# Fitting a minibinder to a TraR/DksA family regulator

How does a small protein cover exposed hydrophobic side chains while also satisfying the charges beside them? That is the problem posed by this helical site on a TraR/DksA family transcriptional regulator from Streptosporangiales, where leucines, a valine and a tyrosine lie among acidic groups and arginines. All structures and effects described here come from a model's assessment of the interface, so they are computed, not measured.

Target: MGVRTTVDTSAARRRLEDMLADLDRSIALLRAAYGGGSDRHPADTVAHLMDVDQAEASLLTLGRQRNAVLAALQRISAGTYGRCVTCSVPVAEGRLEARPDAARCVPCQSRYDRARR

Starting binder, 65 residues: NIEAEVAREFRRYLRKNDPGDLAPSIEWIRKKKKELKAGGVSKSEIKKILKPLLRILFRVMPAAA

Structure prediction before any mutation:
């Protein structure tokens, strides 16, 4: 492929799909650990049984990460991946290498995080 | 019975929203937890109310591919 953006998008898509699979696996493990404490095999449930507060917090973290990954995949499909969703400037390559799911440039992400507080 | 009422509210929410969109569903649960705490419900009773909500969510979530 001759276009730099297309090559980066292909690698980013593969990474995001791997991340999604890992997140779905983690959610499935949490689902088993939380919901498996009744009459199921004791060894499978006892070591990982969680209270509701722990399960809630873990699911929120995983769910937010999953939604960010899905949104990034959607941006790839829409042809907008790599641009800040707030201000449209290109997101730095190093930021996307570290966080392929990043939706915003650093300044816009900082403002978004402060507003969510 | 507040446990049954909250479960009915959550099922209503899930009928109108995508349960596979996990984060908004958990945020609904967290908002309900705050409302119950503000209404004077004890921490232990809140846990009893919330436990079946997570089980409801897991039951209706799409299975991972």
């Amino acid at each position: 492929m001759g276009v730099r953006t297309t090559v980066d998008t292909s690698a980013a898509r593969r990474r995001l799909e791997d991340m999604l699979a890992d997140l779905d696996r983690s959610i499935a493990l949490l689902r088993a650990a939380y919901g498996g404490g009744s009459d199921r095999h004791p060894a499978d449930t006892v070591a990982h049984l969680m209270d509701v507060d722990q399960a809630e917090a873990s699911l929120l973290t995983l769910g937010r990460q999953r939604n960010a990954v899905l949104a990034a995949l959607q941006r790839i499909s829409a042809g907008t991946y790599g641009r800040c969703v707030t201000c449209s400037v290109p997101v730095a390559e190093g930021r996307l290498e570290a966080r392929p799911d990043a939706a915003r440039c650093v300044p816009c992400q900082s403002r978004y995080d402060r507003a969510r507080r | 019975n507040i446990e049954a009422e909250v479960a009915r509210e959550f099922r209503r929410y899930l009928r109108k929203n995508d349960p596979g969109d996990l984060a908004p569903s958990i945020e609904w649960i967290r908002k309900k937890k705050k409302e119950l705490k503000a209404g004077g419900v004890s921490k232990s009773e809140i846990k009893k109310i919330l436990k079946p909500l997570l089980r409801i969510l897991f039951r209706v979530m799409p299975a991972a591919a």

The binder's helix 2 lays L22, A23 and I26 across target I27, L59, L60 and G63. Binder R30 and K33, with K47 from helix 3, form salt bridges to an acidic patch made of target D51, D53 and E56. Further along helix 3, L54 and F58 rest against target Y34. Each step swaps binder residues in the current lead, which is replaced only when a variant outperforms it.

## The helical face and its edges

Step 1 makes I26L and K33L in helix 2, and predicted affinity falls sharply. I26 originally covers target L59 and L60, while K33 pairs with target D53 and E56. Leucine cannot form those salt bridges, but the variant has no reliable placement, and either swap could be responsible.

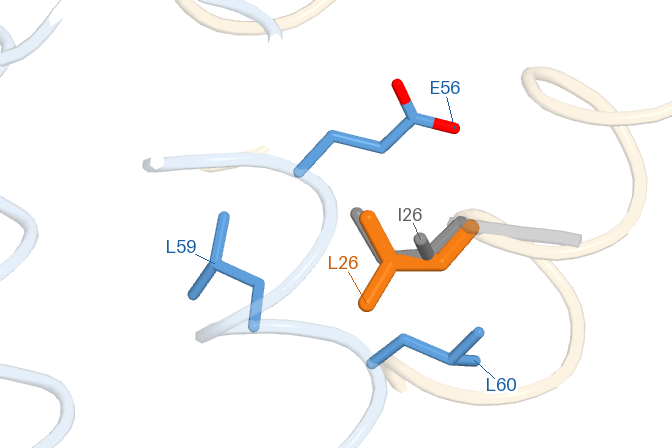
I26L overlaid on the earlier pose, with the old side chain gray, the new one orange, and target E56, L59 and L60 blue. The close-ups each come from a single predicted structure, whose polar contacts are dashed; a bond that most other predictions lack is treated as absent in the text.

Step 2 combines K33W in helix 2 with F58D in helix 3 and is predicted to impair binding severely. The model settles on no clear pose. Besides removing the lysine's charge, the pair puts a carboxylate where a ring lay against target R31, Y34 and L59, and burying that charge is probably costly.

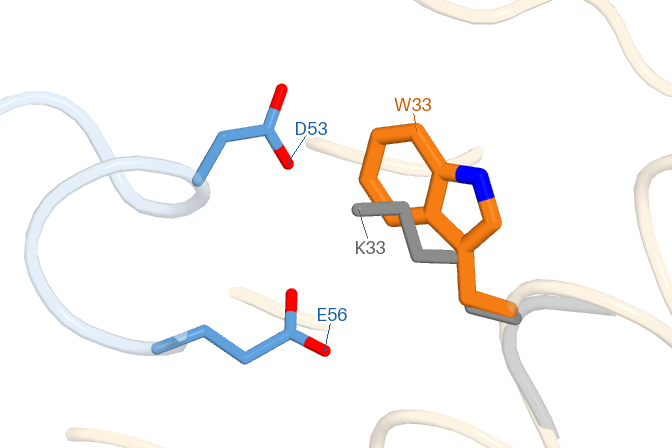
K33W overlaid on the earlier pose, beside target D53 and E56.

With G20L in the loop before helix 2 and R55K in helix 3, the step 3 variant is less likely to bind, by the model. L20 gains a backbone hydrogen bond to target R66, and position 55 grazes target S38 instead of Y34. Binder A23 loses its contact with target G63, perhaps because replacing a flexible glycine shifts the start of the helix.

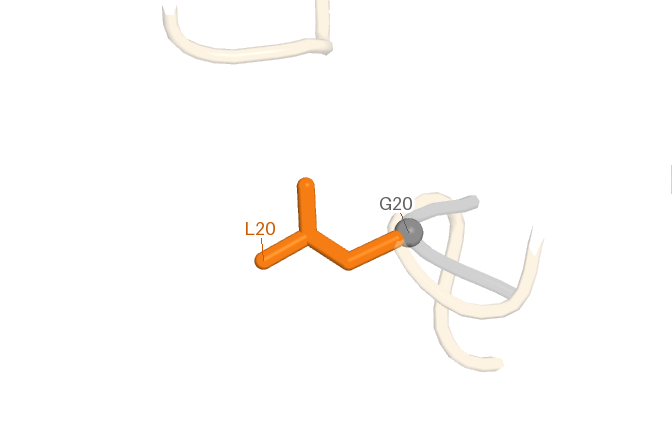
G20L, with no target residue near enough to draw.

Step 4 tries R30H and K33L in helix 2, and predicted affinity falls. Both original residues form salt bridges with target E56, which leucine and a mostly neutral histidine are unlikely to replace. The new pose is too uncertain to confirm this.

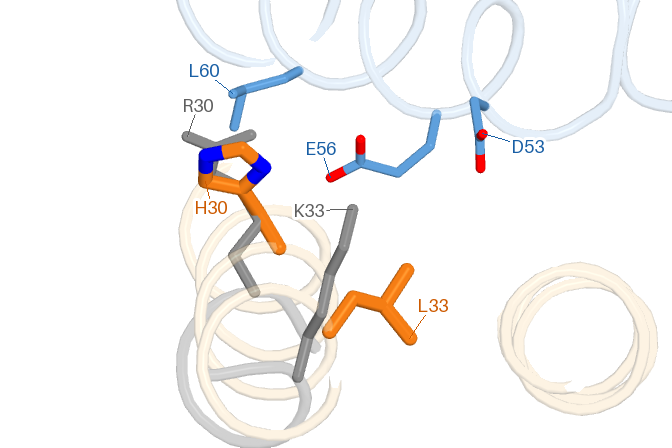
R30H and K33L with target D53, E56 and L60.

In step 5, I26V in helix 2 and K47R in helix 3 leave predicted binding about the same. Valine still reaches target L59 and L60, and arginine keeps the salt bridges to target D51 and D53. Binder F58 adds a contact with target L30, to no evident benefit.

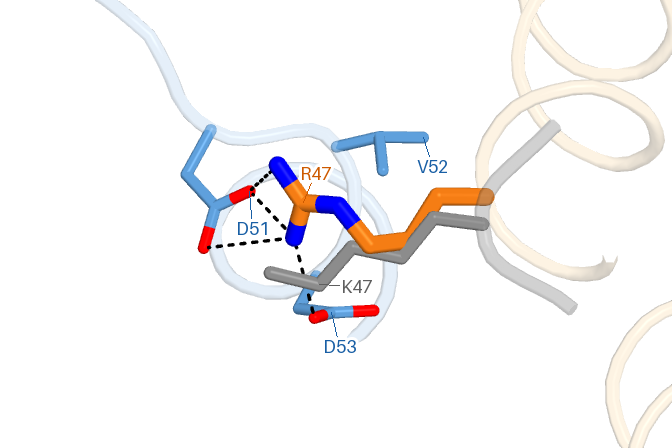
K47R with target D51, V52 and D53.

Step 6, K51R in helix 3, makes little difference to predicted affinity. The lysine touches target V52 and has a backbone hydrogen bond with target Y34, whereas the arginine only brushes them. Binder A64 also leaves target D24. The contacts do not explain why these losses cost so little.

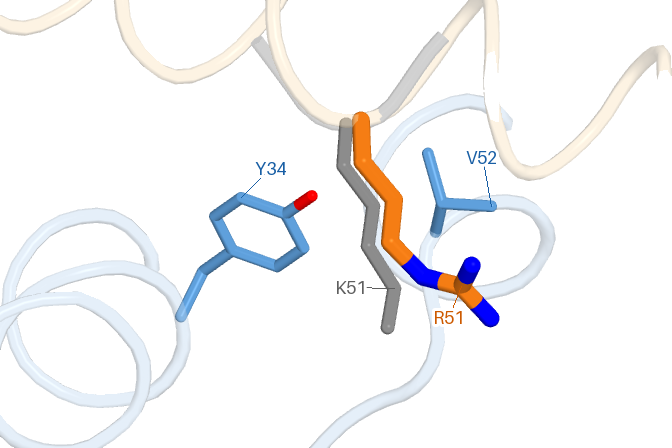
K51R with target Y34 and V52.

Step 7 pairs F58Y in helix 3 with M61S in the following loop, making binding far less likely, by the model. No dependable pose emerges. The added hydroxyl may fit poorly among target R31, Y34 and L59, though losing the methionine, which skims target I27 and R31, could also matter.

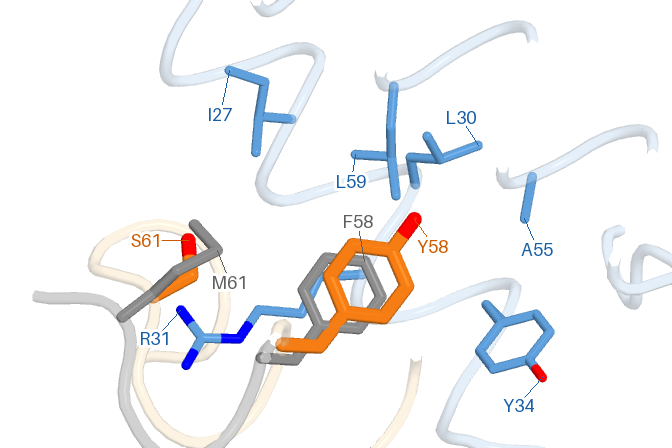
F58Y and M61S overlaid on the earlier pose, with target I27, L30, R31, Y34, A55 and L59.

## Around the target's L59 and V52

Step 8 introduces L22I early in helix 2 and is predicted to improve binding. Isoleucine keeps leucine's contacts with target I27 and G63 and adds target L59. Moving the branch closer to the backbone appears to fit the same nonpolar volume more snugly. This variant becomes the current lead.

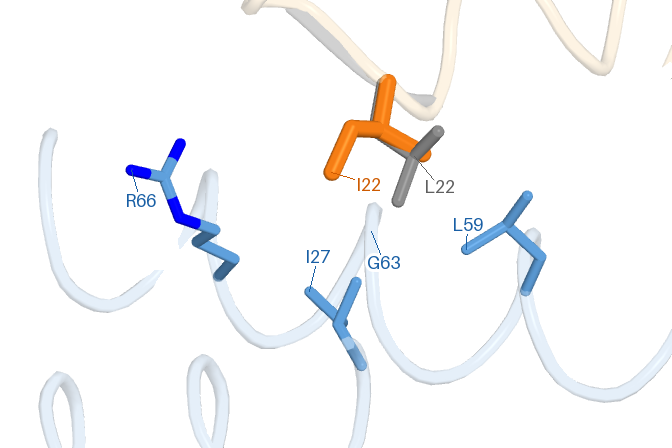
L22I with target I27, L59, G63 and R66.

After E27Q in helix 2 and L54Y in helix 3, step 9 shows a steep fall in predicted affinity. Glutamine cannot keep the salt bridge to target R64, and tyrosine may be too bulky for leucine's place against target Y34 and V52. The model cannot place the variant reliably, so both explanations stay open.

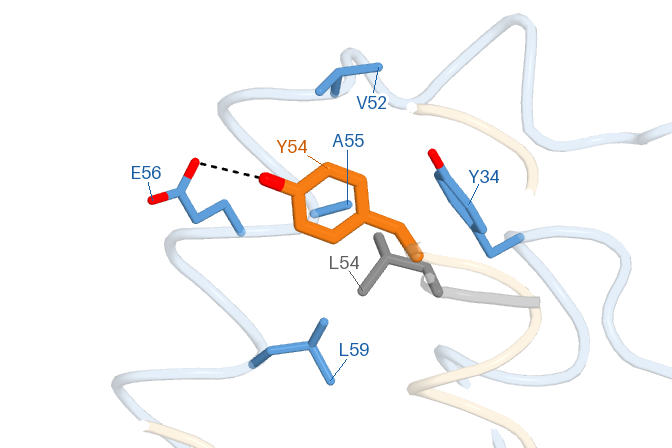
L54Y with target Y34, V52, A55, E56 and L59.

Step 10 retries K51R on the current lead, and predicted affinity holds level. Arginine keeps the contact with target V52 and adds a backbone hydrogen bond with target Y34, while binder L54 reaches target A55. Extra contacts need not mean a better design, and the swap is set aside.

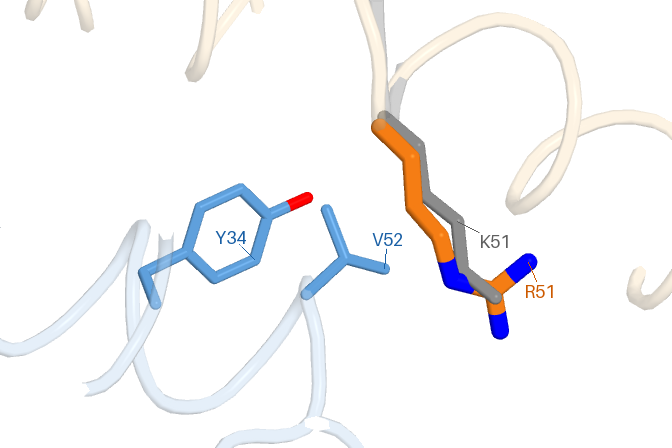
K51R beside target Y34 and V52.

Step 11 makes A23V in helix 2 and K43N in helix 3, and predicted affinity rises. Valine retains target G63 and R64 and extends to target L60, plausibly covering nonpolar surface that alanine leaves open. Position 43 gives up a faint contact with target D53. Binder K51 regains its backbone hydrogen bond with target Y34, and binder L54 meets target A55. Both swaps enter the current lead.

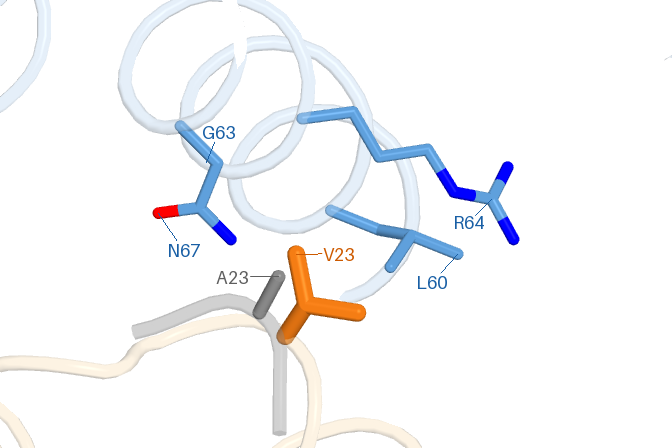
A23V with target L60, G63, R64 and N67.

## The acidic patch and the neighbouring leucines

K47E and R59I, both in helix 3, are predicted to impair binding in step 12. Glutamate still touches target V52 but loses the salt bridges to target D51 and D53, which probably repel it. Position 59 loses only a glancing contact with target R31, so the charge reversal is the likelier cause, though it is not tested alone.

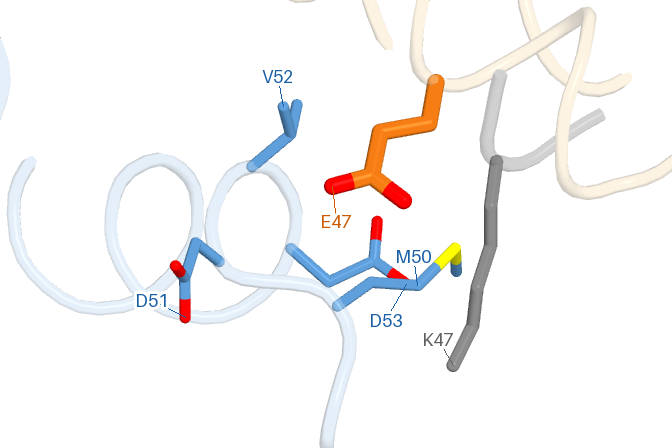
K47E with target M50, D51, V52 and D53.

Step 13 puts V23A and I26M into helix 2, and the design is less likely to bind, by the model. Alanine lets go of target L60 and G63. Methionine keeps target L59 and L60 and reaches target E56, but the salt bridges from binder R30 to target E56 and from binder K33 to target D53 disappear. The longer side chain may be disturbing its charged neighbours.

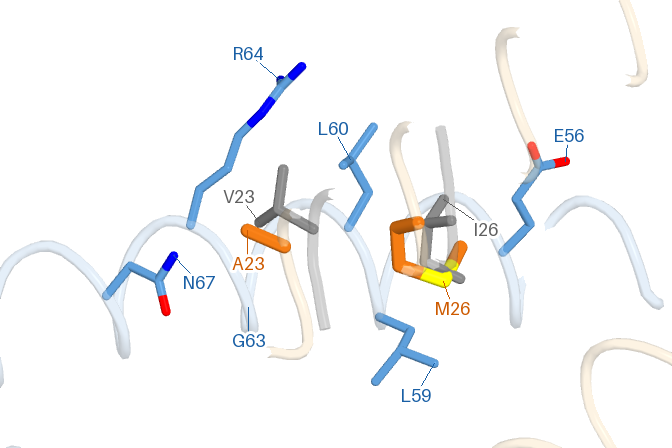
V23A and I26M with target E56, L59, L60, G63, R64 and N67.

Step 14 makes V23A alone, and predicted affinity falls. Of valine's contacts with target L60, G63 and R64, only the last survives. Because binder N43 stays in place, this isolates a benefit from the valine introduced in step 11.

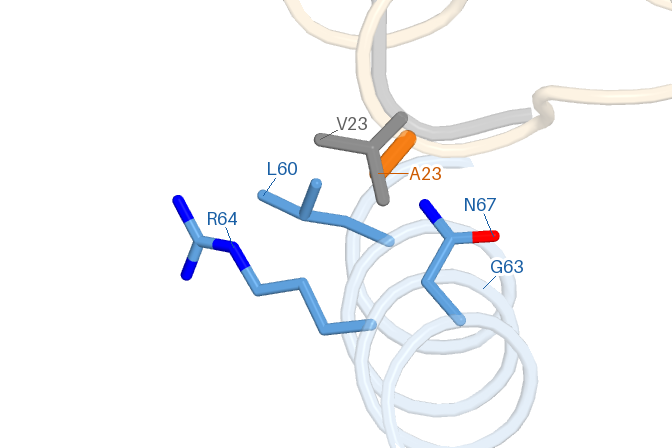
V23A with target L60, G63, R64 and N67.

Step 15 combines I26V in helix 2 with L54I in helix 3, with no appreciable change in predicted binding. V26 holds target L59 and L60 and adds target E56. I54 keeps target Y34 but trades target V52 and A55 for E56. These similar aliphatic shapes seem tolerated, and the current lead stands.

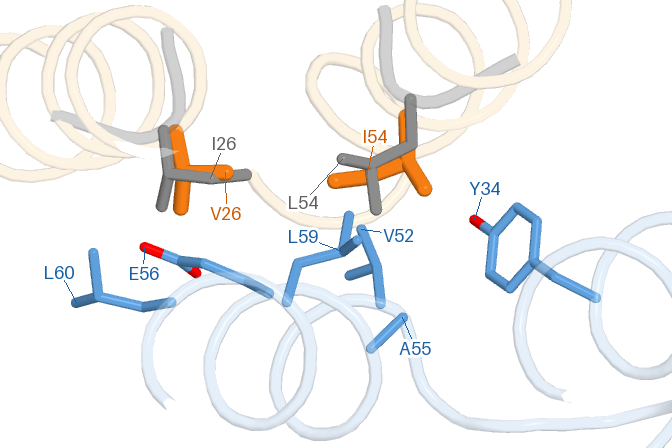
L54I and I26V with target Y34, V52, A55, E56, L59 and L60.

In step 16, V23A and I26L in helix 2 are predicted to impair binding greatly. The original pair spans target L59, L60, G63 and R64, while the variant has no trustworthy pose. The loss exceeds that from V23A alone, suggesting that position 26 prefers a β-branched side chain, as in isoleucine or valine.

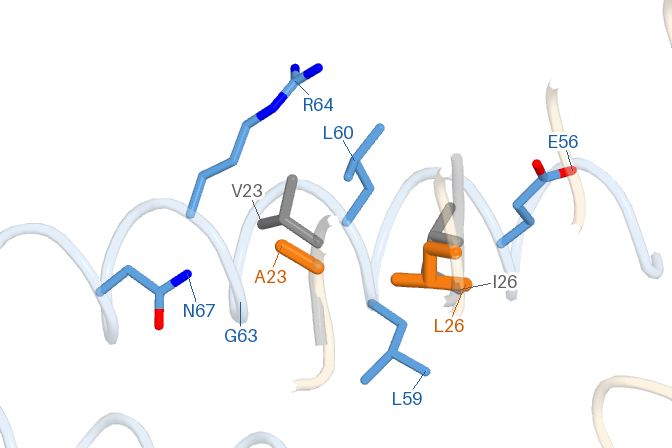
V23A and I26L with target E56, L59, L60, G63, R64 and N67.

## Helix 3 and the C-terminal loop

Step 17 joins K51R in helix 3 to A64Y in the C-terminal loop, and predicted affinity rises. R51 keeps the backbone hydrogen bond with target Y34 and adds contact with target V52. Where alanine has no stable partner, tyrosine lies against target D24, I27 and R66, a mixed surface that may suit a ring with a polar tip. Since K51R alone is neutral in earlier leads, tyrosine is the likelier contributor, but no variant isolates it. Both swaps are kept.

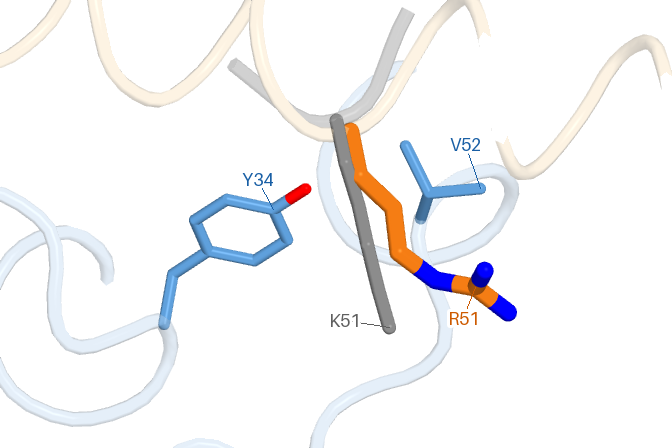
K51R next to target Y34 and V52.

## What this target wants from a binder

The best design overall carries L22I, A23V, K43N, K51R and A64Y. It has a confidently modelled interface and is predicted to bind far better than the start.

Final binder: NIEAEVAREFRRYLRKNDPGDIVPSIEWIRKKKKELKAGGVSNSEIKKILRPLLRILFRVMPAYA

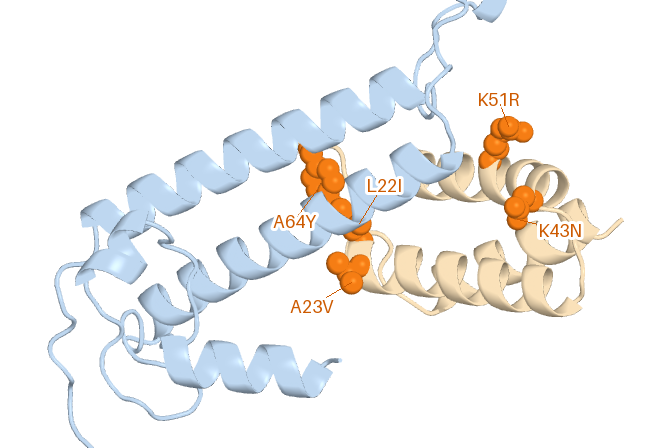
The final complex, with the target pale blue, the binder pale orange and side chains that differ from the start as orange spheres.

The predictions favor β-branched hydrophobic residues along helix 2, facing target L59, L60 and G63: isoleucine at 22, valine at 23, and isoleucine or valine at 26. They favor keeping positive charges at binder positions 30, 33 and 47, opposite target D51, D53 and E56. Around target Y34, the preferred binder has lysine or arginine at 51, leucine or isoleucine at 54, and phenylalanine at 58. Tyrosine at 64 appears to extend the interface to target D24, I27 and R66.

The predictions argue against alanine at binder position 23 and leucine at 26. Removing or reversing the positive charges facing the acidic patch, putting tyrosine at 54, or making 58 more polar also looks unfavorable, although those warnings rest on paired swaps.